This site on a bacterial auxin-binding protein poses a mixed chemical problem. It consists mostly of loops, where exposed backbone and a few nonpolar side chains lie among lysines, arginines and a glutamate. A binder has to cover the greasy parts without stranding the polar groups beside them.

Target sequence: MRTLRTALAAVTSGALLTGCMLFARPPKDLDYSRTRASEGGRYRATIHPQGDTIPQGKLQRWTLHVETAAGAPVDSAAITVDVGMPQHGHGLPTKPRVTRALGHGDYLVEGMKFNMGGWWVVTFRVHADAGTDSVVFNLKL

Starting 74-residue minibinder: PPYISLAHVRRIYDAFVDDDDIELLDYYLYYNEARGEQVLIIRYRYRNGGDEKYAVEFYDANGNAIPPEFYDAQ

Backbone model:
Amino acid sequence: MRTLRTALAAVTSGALLTGCMLFARPPKDLDYSRTRASEGGRYRATIHPQGDTIPQGKLQRWTLHVETAAGAPVDSAAITVDVGMPQHGHGLPTKPRVTRALGHGDYLVEGMKFNMGGWWVVTFRVHADAGTDSVVFNLKL
Amino acid sequence: PPYISLAHVRRIYDAFVDDDDIELLDYYLYYNEARGEQVLIIRYRYRNGGDEKYAVEFYDANGNAIPPEFYDAQ
């Protein structure tokens, strides 16, 4: 009869570990603003998804707007894109990149498909006349 | 569940077919012994600027996308 109590405790412990991984939550107090200053303060960037929400599981394009700290558009930047889920240690199934400079500080970003729900981090590394700096955006899907 | 439902497979398949910027190439199921469940694997093509690129996605038996690290030979 003592084995029933032990079995119930073991089942409860296993379920808790599985449940934690299934319902991972982002850190509190993350900044989800769509306009952010770069980490070194050289640039200010704004992301423009195609709609009011960012769809999960759909290939999509964004416009990235880049200004200097003084508000002047940055037109000749070399920009790389890194996207990942910090709590899962992996990136997108696709390879996002800037595919066109659109003028007036605007850049077309293609190749984004956020295939999982949760906390994503999108980092744009900007290299231009004001120097090299990174702008970091948080998403919750 | 150890096996993915037909409803989940259909929902996932339809999402890929309904995306005009994606071309579904292959999909198949296999039973992953280490996970104790079926995994759905989907290969597709997408455009990235003027270039066509390839991607692979993985779904567990609940129909949720999962990372590829259990298929590191991909």

All structures and binding outcomes here come from computation rather than measurement. Every replacement is in the binder, and each candidate is built from, and compared with, the best design so far.

The first candidate is N48L. In the binder's second strand, Asn48 hydrogen-bonds to the target's Lys95 backbone and Arg97, and rests against Arg97 and Glu110. The modelled interface improves, and the replacement is kept. Leu48 gives up those hydrogen bonds but lies across the target's Arg97, Thr99 and Glu110. Covering the carbon-rich parts of these side chains probably outweighs the losses, which include the salt bridge from binder Asp51 to Arg97.

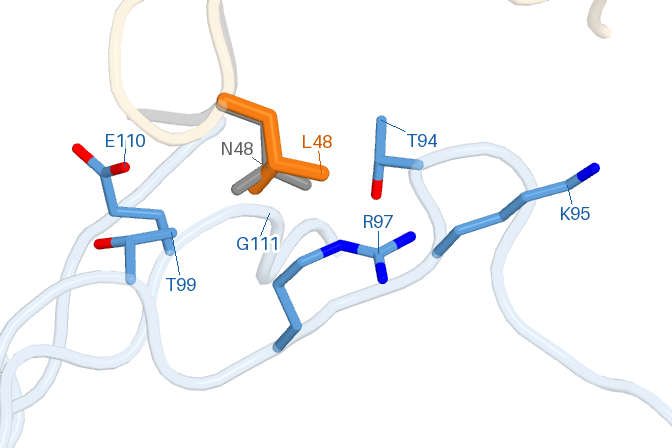
N48L near target Lys95, Arg97, Thr99 and Glu110, with the old side chain gray, the new one orange and target residues blue. Only one of the repeated predictions is pictured each time, with dashes for its possible hydrogen bonds; only those that persist from model to model count as bonds in the text.

R47L changes the neighbouring arginine, which has no steady target contact. Predicted affinity is about the same, so it is not adopted. Leu47 only grazes the target's Glu110.

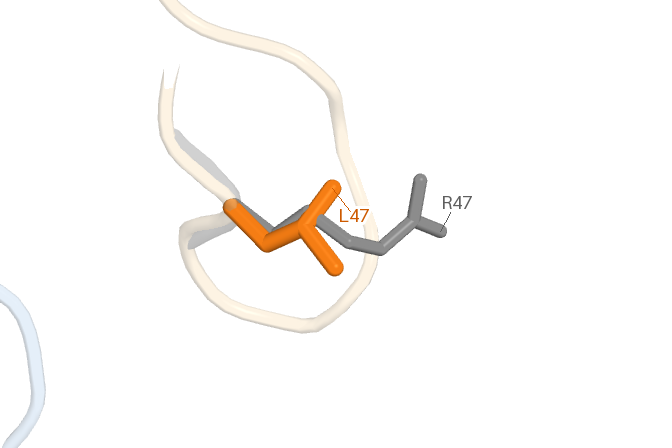
R47L, with no target residue close enough to draw.

Next come D21R, Y46Q and A55G together. Loop residue Asp21 touches the target's Leu59 and pairs with Arg61, while strand residues Tyr46 and Ala55 lie against its Leu59 and Thr94, and its Pro93, respectively. This candidate is far less likely to bind, by the model, and has no reliable docking position. Charge repulsion from Arg61 or lost nonpolar contact could each be responsible.

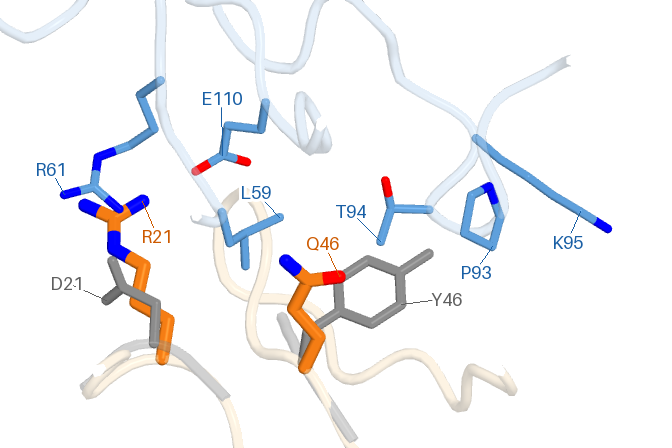
Y46Q and D21R laid onto the earlier pose, near target Leu59, Arg61 and Thr94.

L48P replaces the leucine covering the target's Arg97, Thr99 and Glu110. The result is predicted to bind more weakly, and Leu48 stays. In a shifted pose, Pro48 makes only a backbone hydrogen bond to Arg97. Binder Asp51 regains its salt bridge, but that apparently cannot repay the lost packing, and proline also fits poorly in strands.

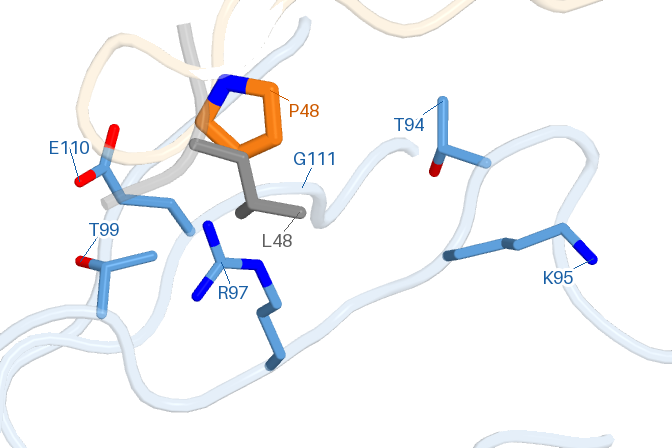
L48P beside target Arg97, Thr99 and Glu110.

Another candidate combines I12V, D19Q and R47L. Only loop residue Asp19 has a steady contact, a hydrogen bond to the target's Leu59 backbone. Predicted affinity is higher, and all three are carried forward. The pose shifts, and Gln19 bonds to the backbones of target Gly57 and Leu59 while leaning on Lys58. Its longer, neutral amide is the likeliest cause, since Val12 and Leu47 stay off the target, though D19Q is not tested alone.

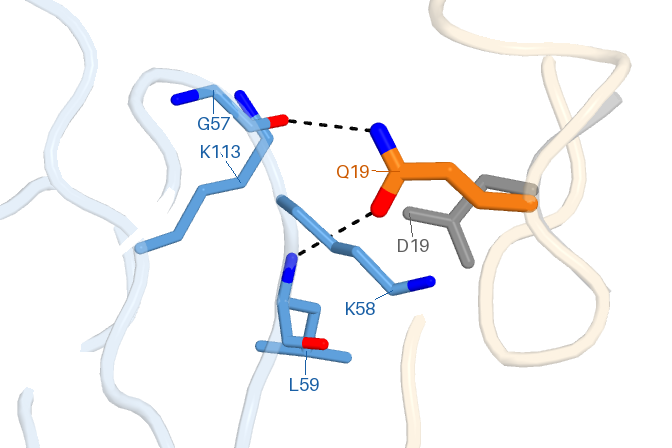
D19Q near target Gly57, Lys58 and Leu59, with the old binder laid onto the new pose.

D18A removes a helix charge that has no lasting target contact. The modelled interface is neither better nor worse, and Asp18 is retained. The pose moves, but Ala18 finds no partner either.

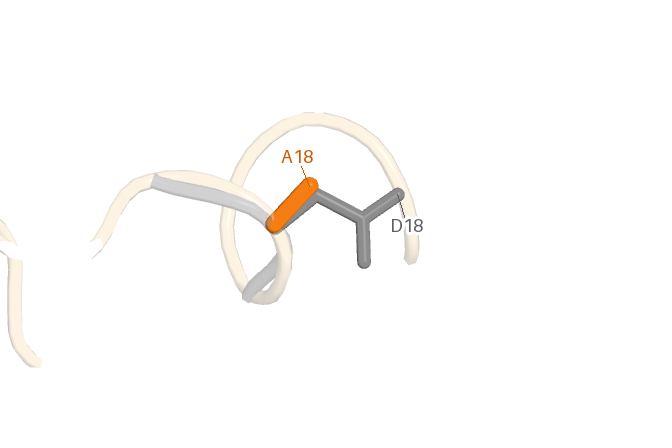
D18A, with the old binder laid onto the new pose and no target residue in range.

P2L alters a proline near the N-terminus, clear of the target. Predicted binding holds level, so Pro2 remains. Leu2 also stays out of contact despite a shift in pose.

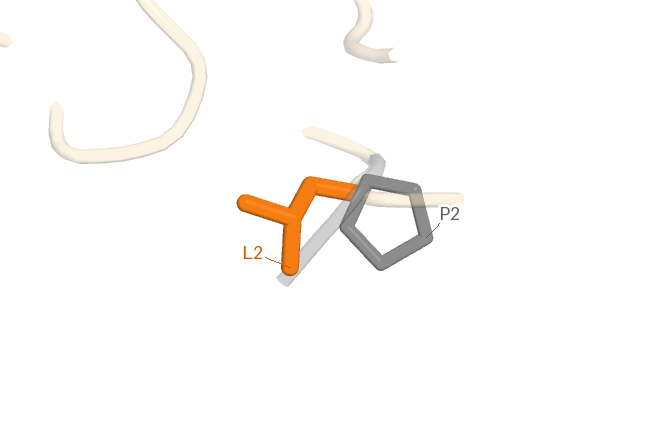
P2L, with no target residue near enough to show.

F16M, L48F and E57R arrive together. Helix residue Phe16 rests on the target's Lys113, and Leu48 on its Arg97 and Glu110. Glu57, in the third strand, forms a salt bridge with target Lys113 and touches Pro93 and Asn115. Predicted affinity is far lower, and the model cannot place the binder with confidence. Putting arginine opposite Lys113 is a plausible cause, but all three changes disturb contacts.

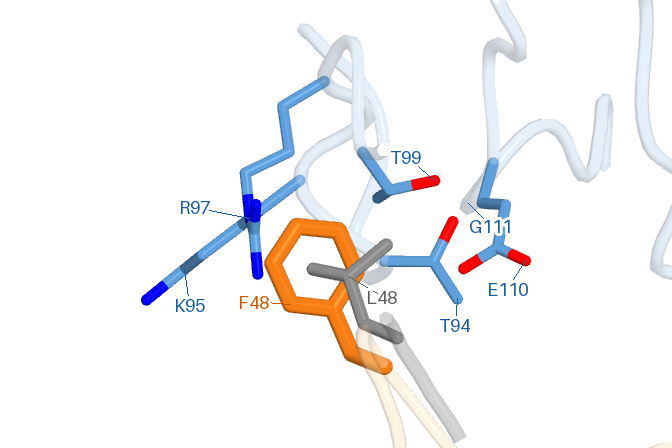
L48F laid onto the earlier pose, near target Arg97, Thr99 and Glu110.

The following candidate carries L29Y, G36D and E57S. Of the old strand residues, only Glu57 engages the target, at Pro93, Lys113 and Asn115. It is predicted to bind much more weakly, with no dependable pose. Serine cannot supply the salt bridge, although the other replacements might also upset the binder's fold.

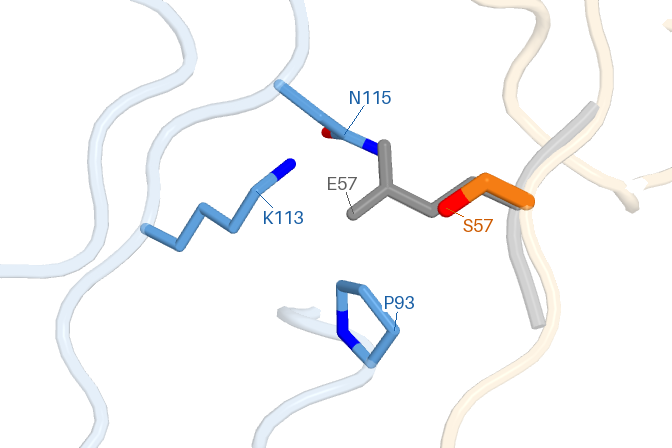
E57S laid onto the earlier pose, near target Pro93, Lys113 and Asn115.

I22D, L24W and L48Q all replace aliphatic strand residues. Ile22 sits against the target's Leu59 and Lys113, Leu48 against its Arg97 and Glu110, and Leu24 has no steady partner. The modelled interface deteriorates sharply, leaving no trustworthy pose. Making both contact positions polar probably removes useful packing, but the bulky Trp24 may contribute.

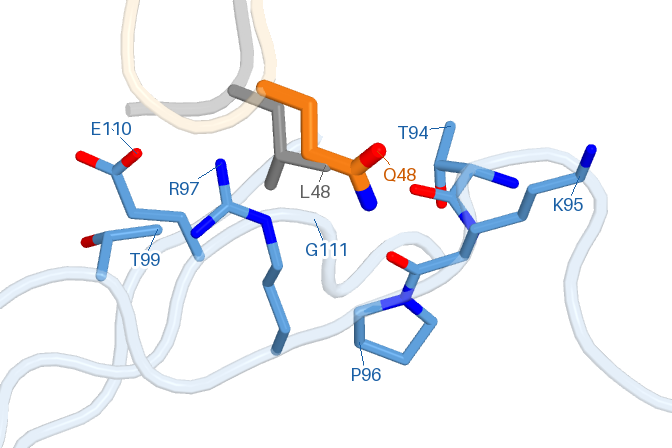
L48Q laid onto the earlier pose, near target Arg97, Thr99 and Glu110.

Y28F, Y44H and E57K also lie in strands. Tyr28 is off the interface, Tyr44 touches the target's Thr94 and Lys113 in the starting design, and Glu57 pairs with Lys113. By the model, binding becomes far less likely, and no convincing pose emerges. Losing Glu57 again accompanies a collapse, which suggests that its charge matters, though it is never changed alone.

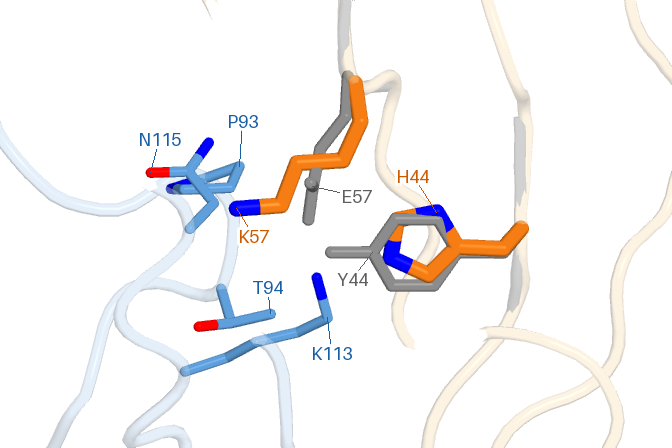
E57K and Y44H laid onto the earlier pose, near target Pro93, Thr94 and Lys113.

I22Y swaps the isoleucine against the target's Leu59 and Lys113 for an aromatic ring. Predicted affinity is lower, so Ile22 stays. Tyr22 keeps those neighbours, reaches target Lys58, and hydrogen-bonds to Lys113 and the Gly57 backbone. However, the pose shifts, binder Phe16 leaves Lys113, and Gln19 loses Gly57 and Lys58. The larger ring seems to win its contacts at its neighbours' expense.

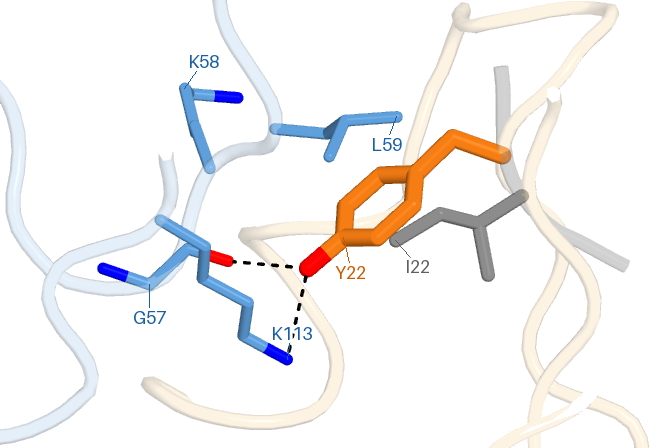
I22Y among target Gly57, Lys58, Leu59 and Lys113.

E33Y, I66V and P67A change binder loops. Glu33 has no steady contact, Ile66 brushes the target's Met116, and Pro67 lies against its His90 and Met116. The candidate is predicted to bind about as tightly and is set aside. In a shifted pose, Ala67 keeps only His90, while Tyr33 and Val66 make no lasting contact. This edge appears tolerant.

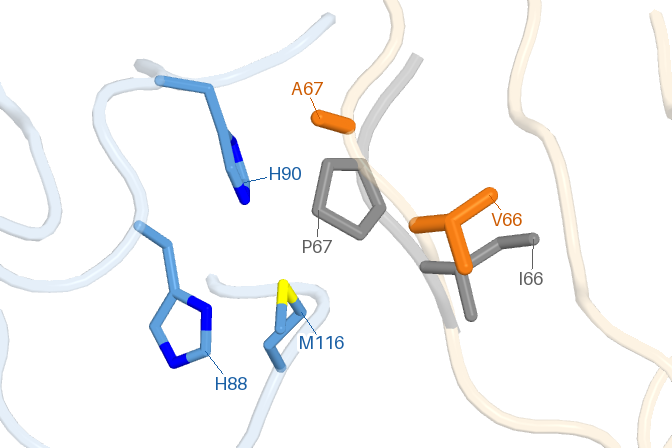
P67A and I66V near target His88, His90 and Met116.

Y31W, K53E and E69V change two strand positions and a loop position, none in steady contact with the target. The modelled interface improves, and all three are kept. Trp31 and Val69 remain uninvolved, and Glu53 just reaches the target's Lys95. As the pose shifts, binder Tyr46 moves its hydrogen bond from the target's Thr94 backbone to that of Lys95, and Leu48 and Asp51 gain a backbone bond and a salt bridge to Arg97, respectively. A negative charge near Lys95 may help, but the contacts do not single out a cause.

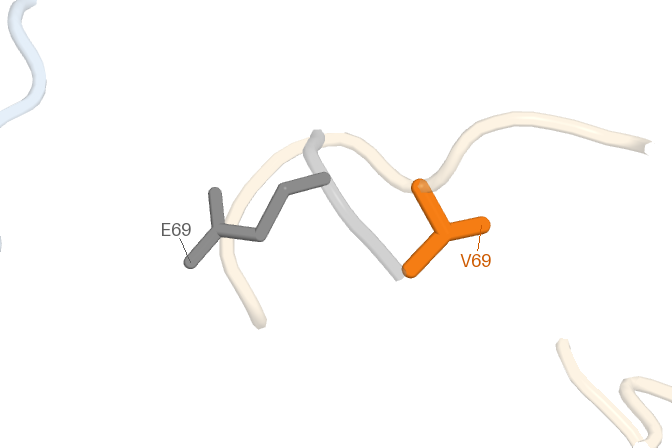
E69V, with no target residue close enough to draw.

V17P, Q19D and L48D come next. Helix residue Val17 has no steady contact, Gln19 holds the target's Gly57–Leu59 loop, and Leu48 covers its Arg97, Thr99 and Glu110. Predicted affinity is much lower. The pose shifts, Asp19 loses the loop, and Pro17, which may distort the helix, merely brushes target Gly57. Asp48 pairs with Arg97 but sits near the like-charged Glu110. Any of these could account for the drop.

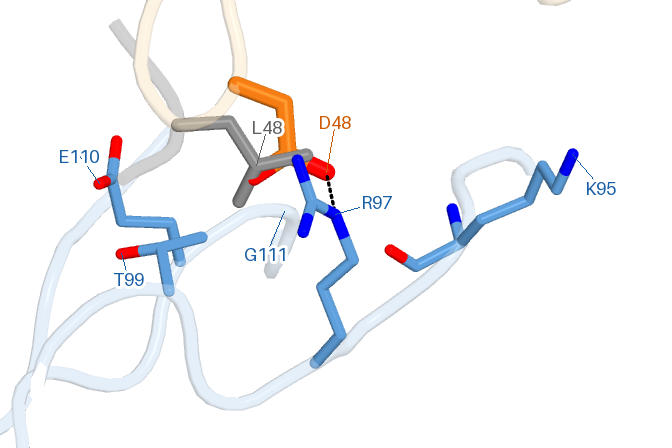
L48D near target Arg97, Thr99 and Glu110.

In the candidate with H8D, I41L and D51E, only Asp51 starts with a target contact, its salt bridge from the third strand to Arg97. Predicted affinity is essentially unchanged, and the best design so far stands. None of the new residues makes a steady contact, so that bridge looks dispensable.

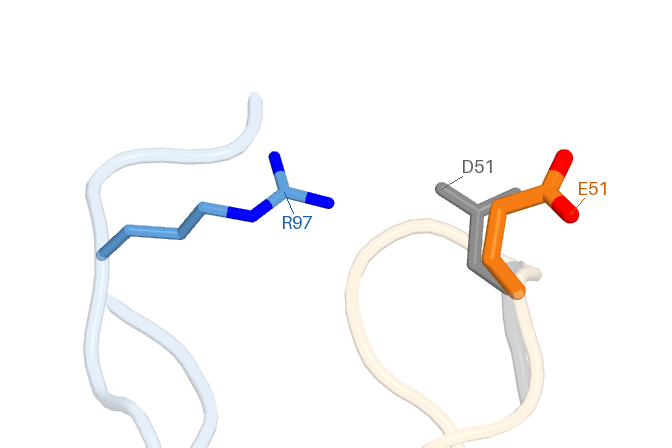
D51E beside target Arg97.

F16R, A55S and I66M replace the ring on the target's Lys113, an alanine grazing its Pro93 and Thr94, and an isoleucine grazing its Asn115 and Met116. The modelled interface deteriorates greatly. In a shifted pose, Arg16 only skims target Gly57, Lys58 and Lys113, and binder Gln19 loses its bond to Gly57. Ser55 bonds to the target's Pro93 backbone, and Met66 brushes its Met116. Trading a ring for a positive charge among lysines is the likeliest problem, though it is not isolated.

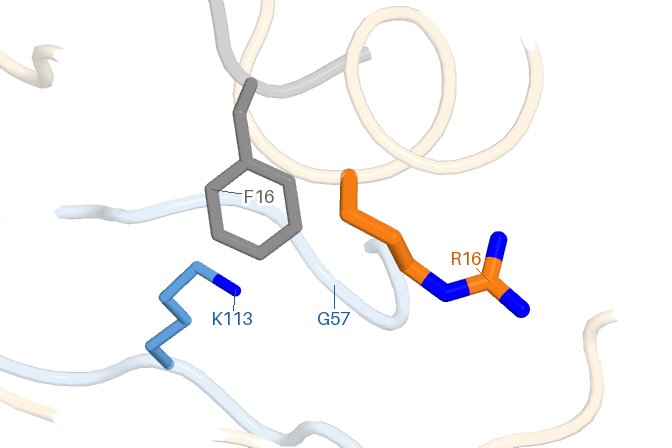
F16R near target Gly57 and Lys113, with the old binder laid onto the new pose.

The best design overall carries I12V, D19Q, Y31W, R47L, N48L, K53E and E69V. It is predicted to bind far more tightly than the start, with a confidently modelled interface.

Final sequence: PPYISLAHVRRVYDAFVDQDDIELLDYYLYWNEARGEQVLIIRYRYLLGGDEEYAVEFYDANGNAIPPVFYDAQ

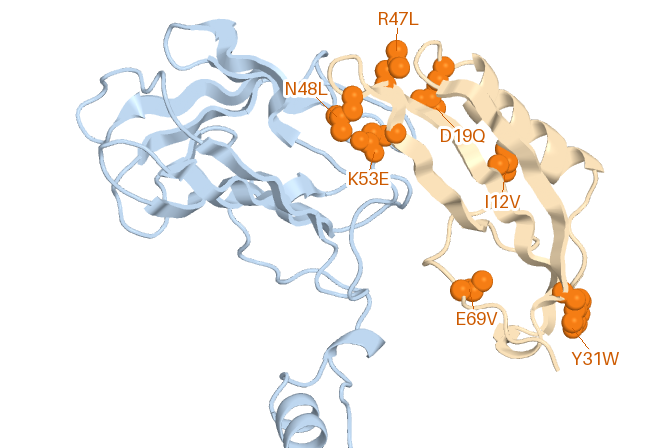
The final complex, with the target pale blue, the binder pale orange and side chains that differ from the start as orange spheres.

For this target, the predictions most clearly favor leucine at binder position 48, spanning the target's Arg97, Thr99 and Glu110, and compact isoleucine at 22, against its Leu59 and Lys113. Combined replacements also point to an aromatic Phe16 and an acidic Glu57 around target Lys113, a neutral Gln19 reaching the Gly57–Leu59 backbone, and Tyr46 against Leu59 and Thr94. The contacts made by binder Asp51 and Pro67 appear more negotiable.

The predictions argue against proline at 48 and tyrosine at 22. Less directly, they disfavor positive charges facing the target's Lys113 or Arg61, and polar replacements for the binder's central nonpolar contacts. An added hydrogen bond or salt bridge does not reliably help here when it costs packing or displaces a neighbour.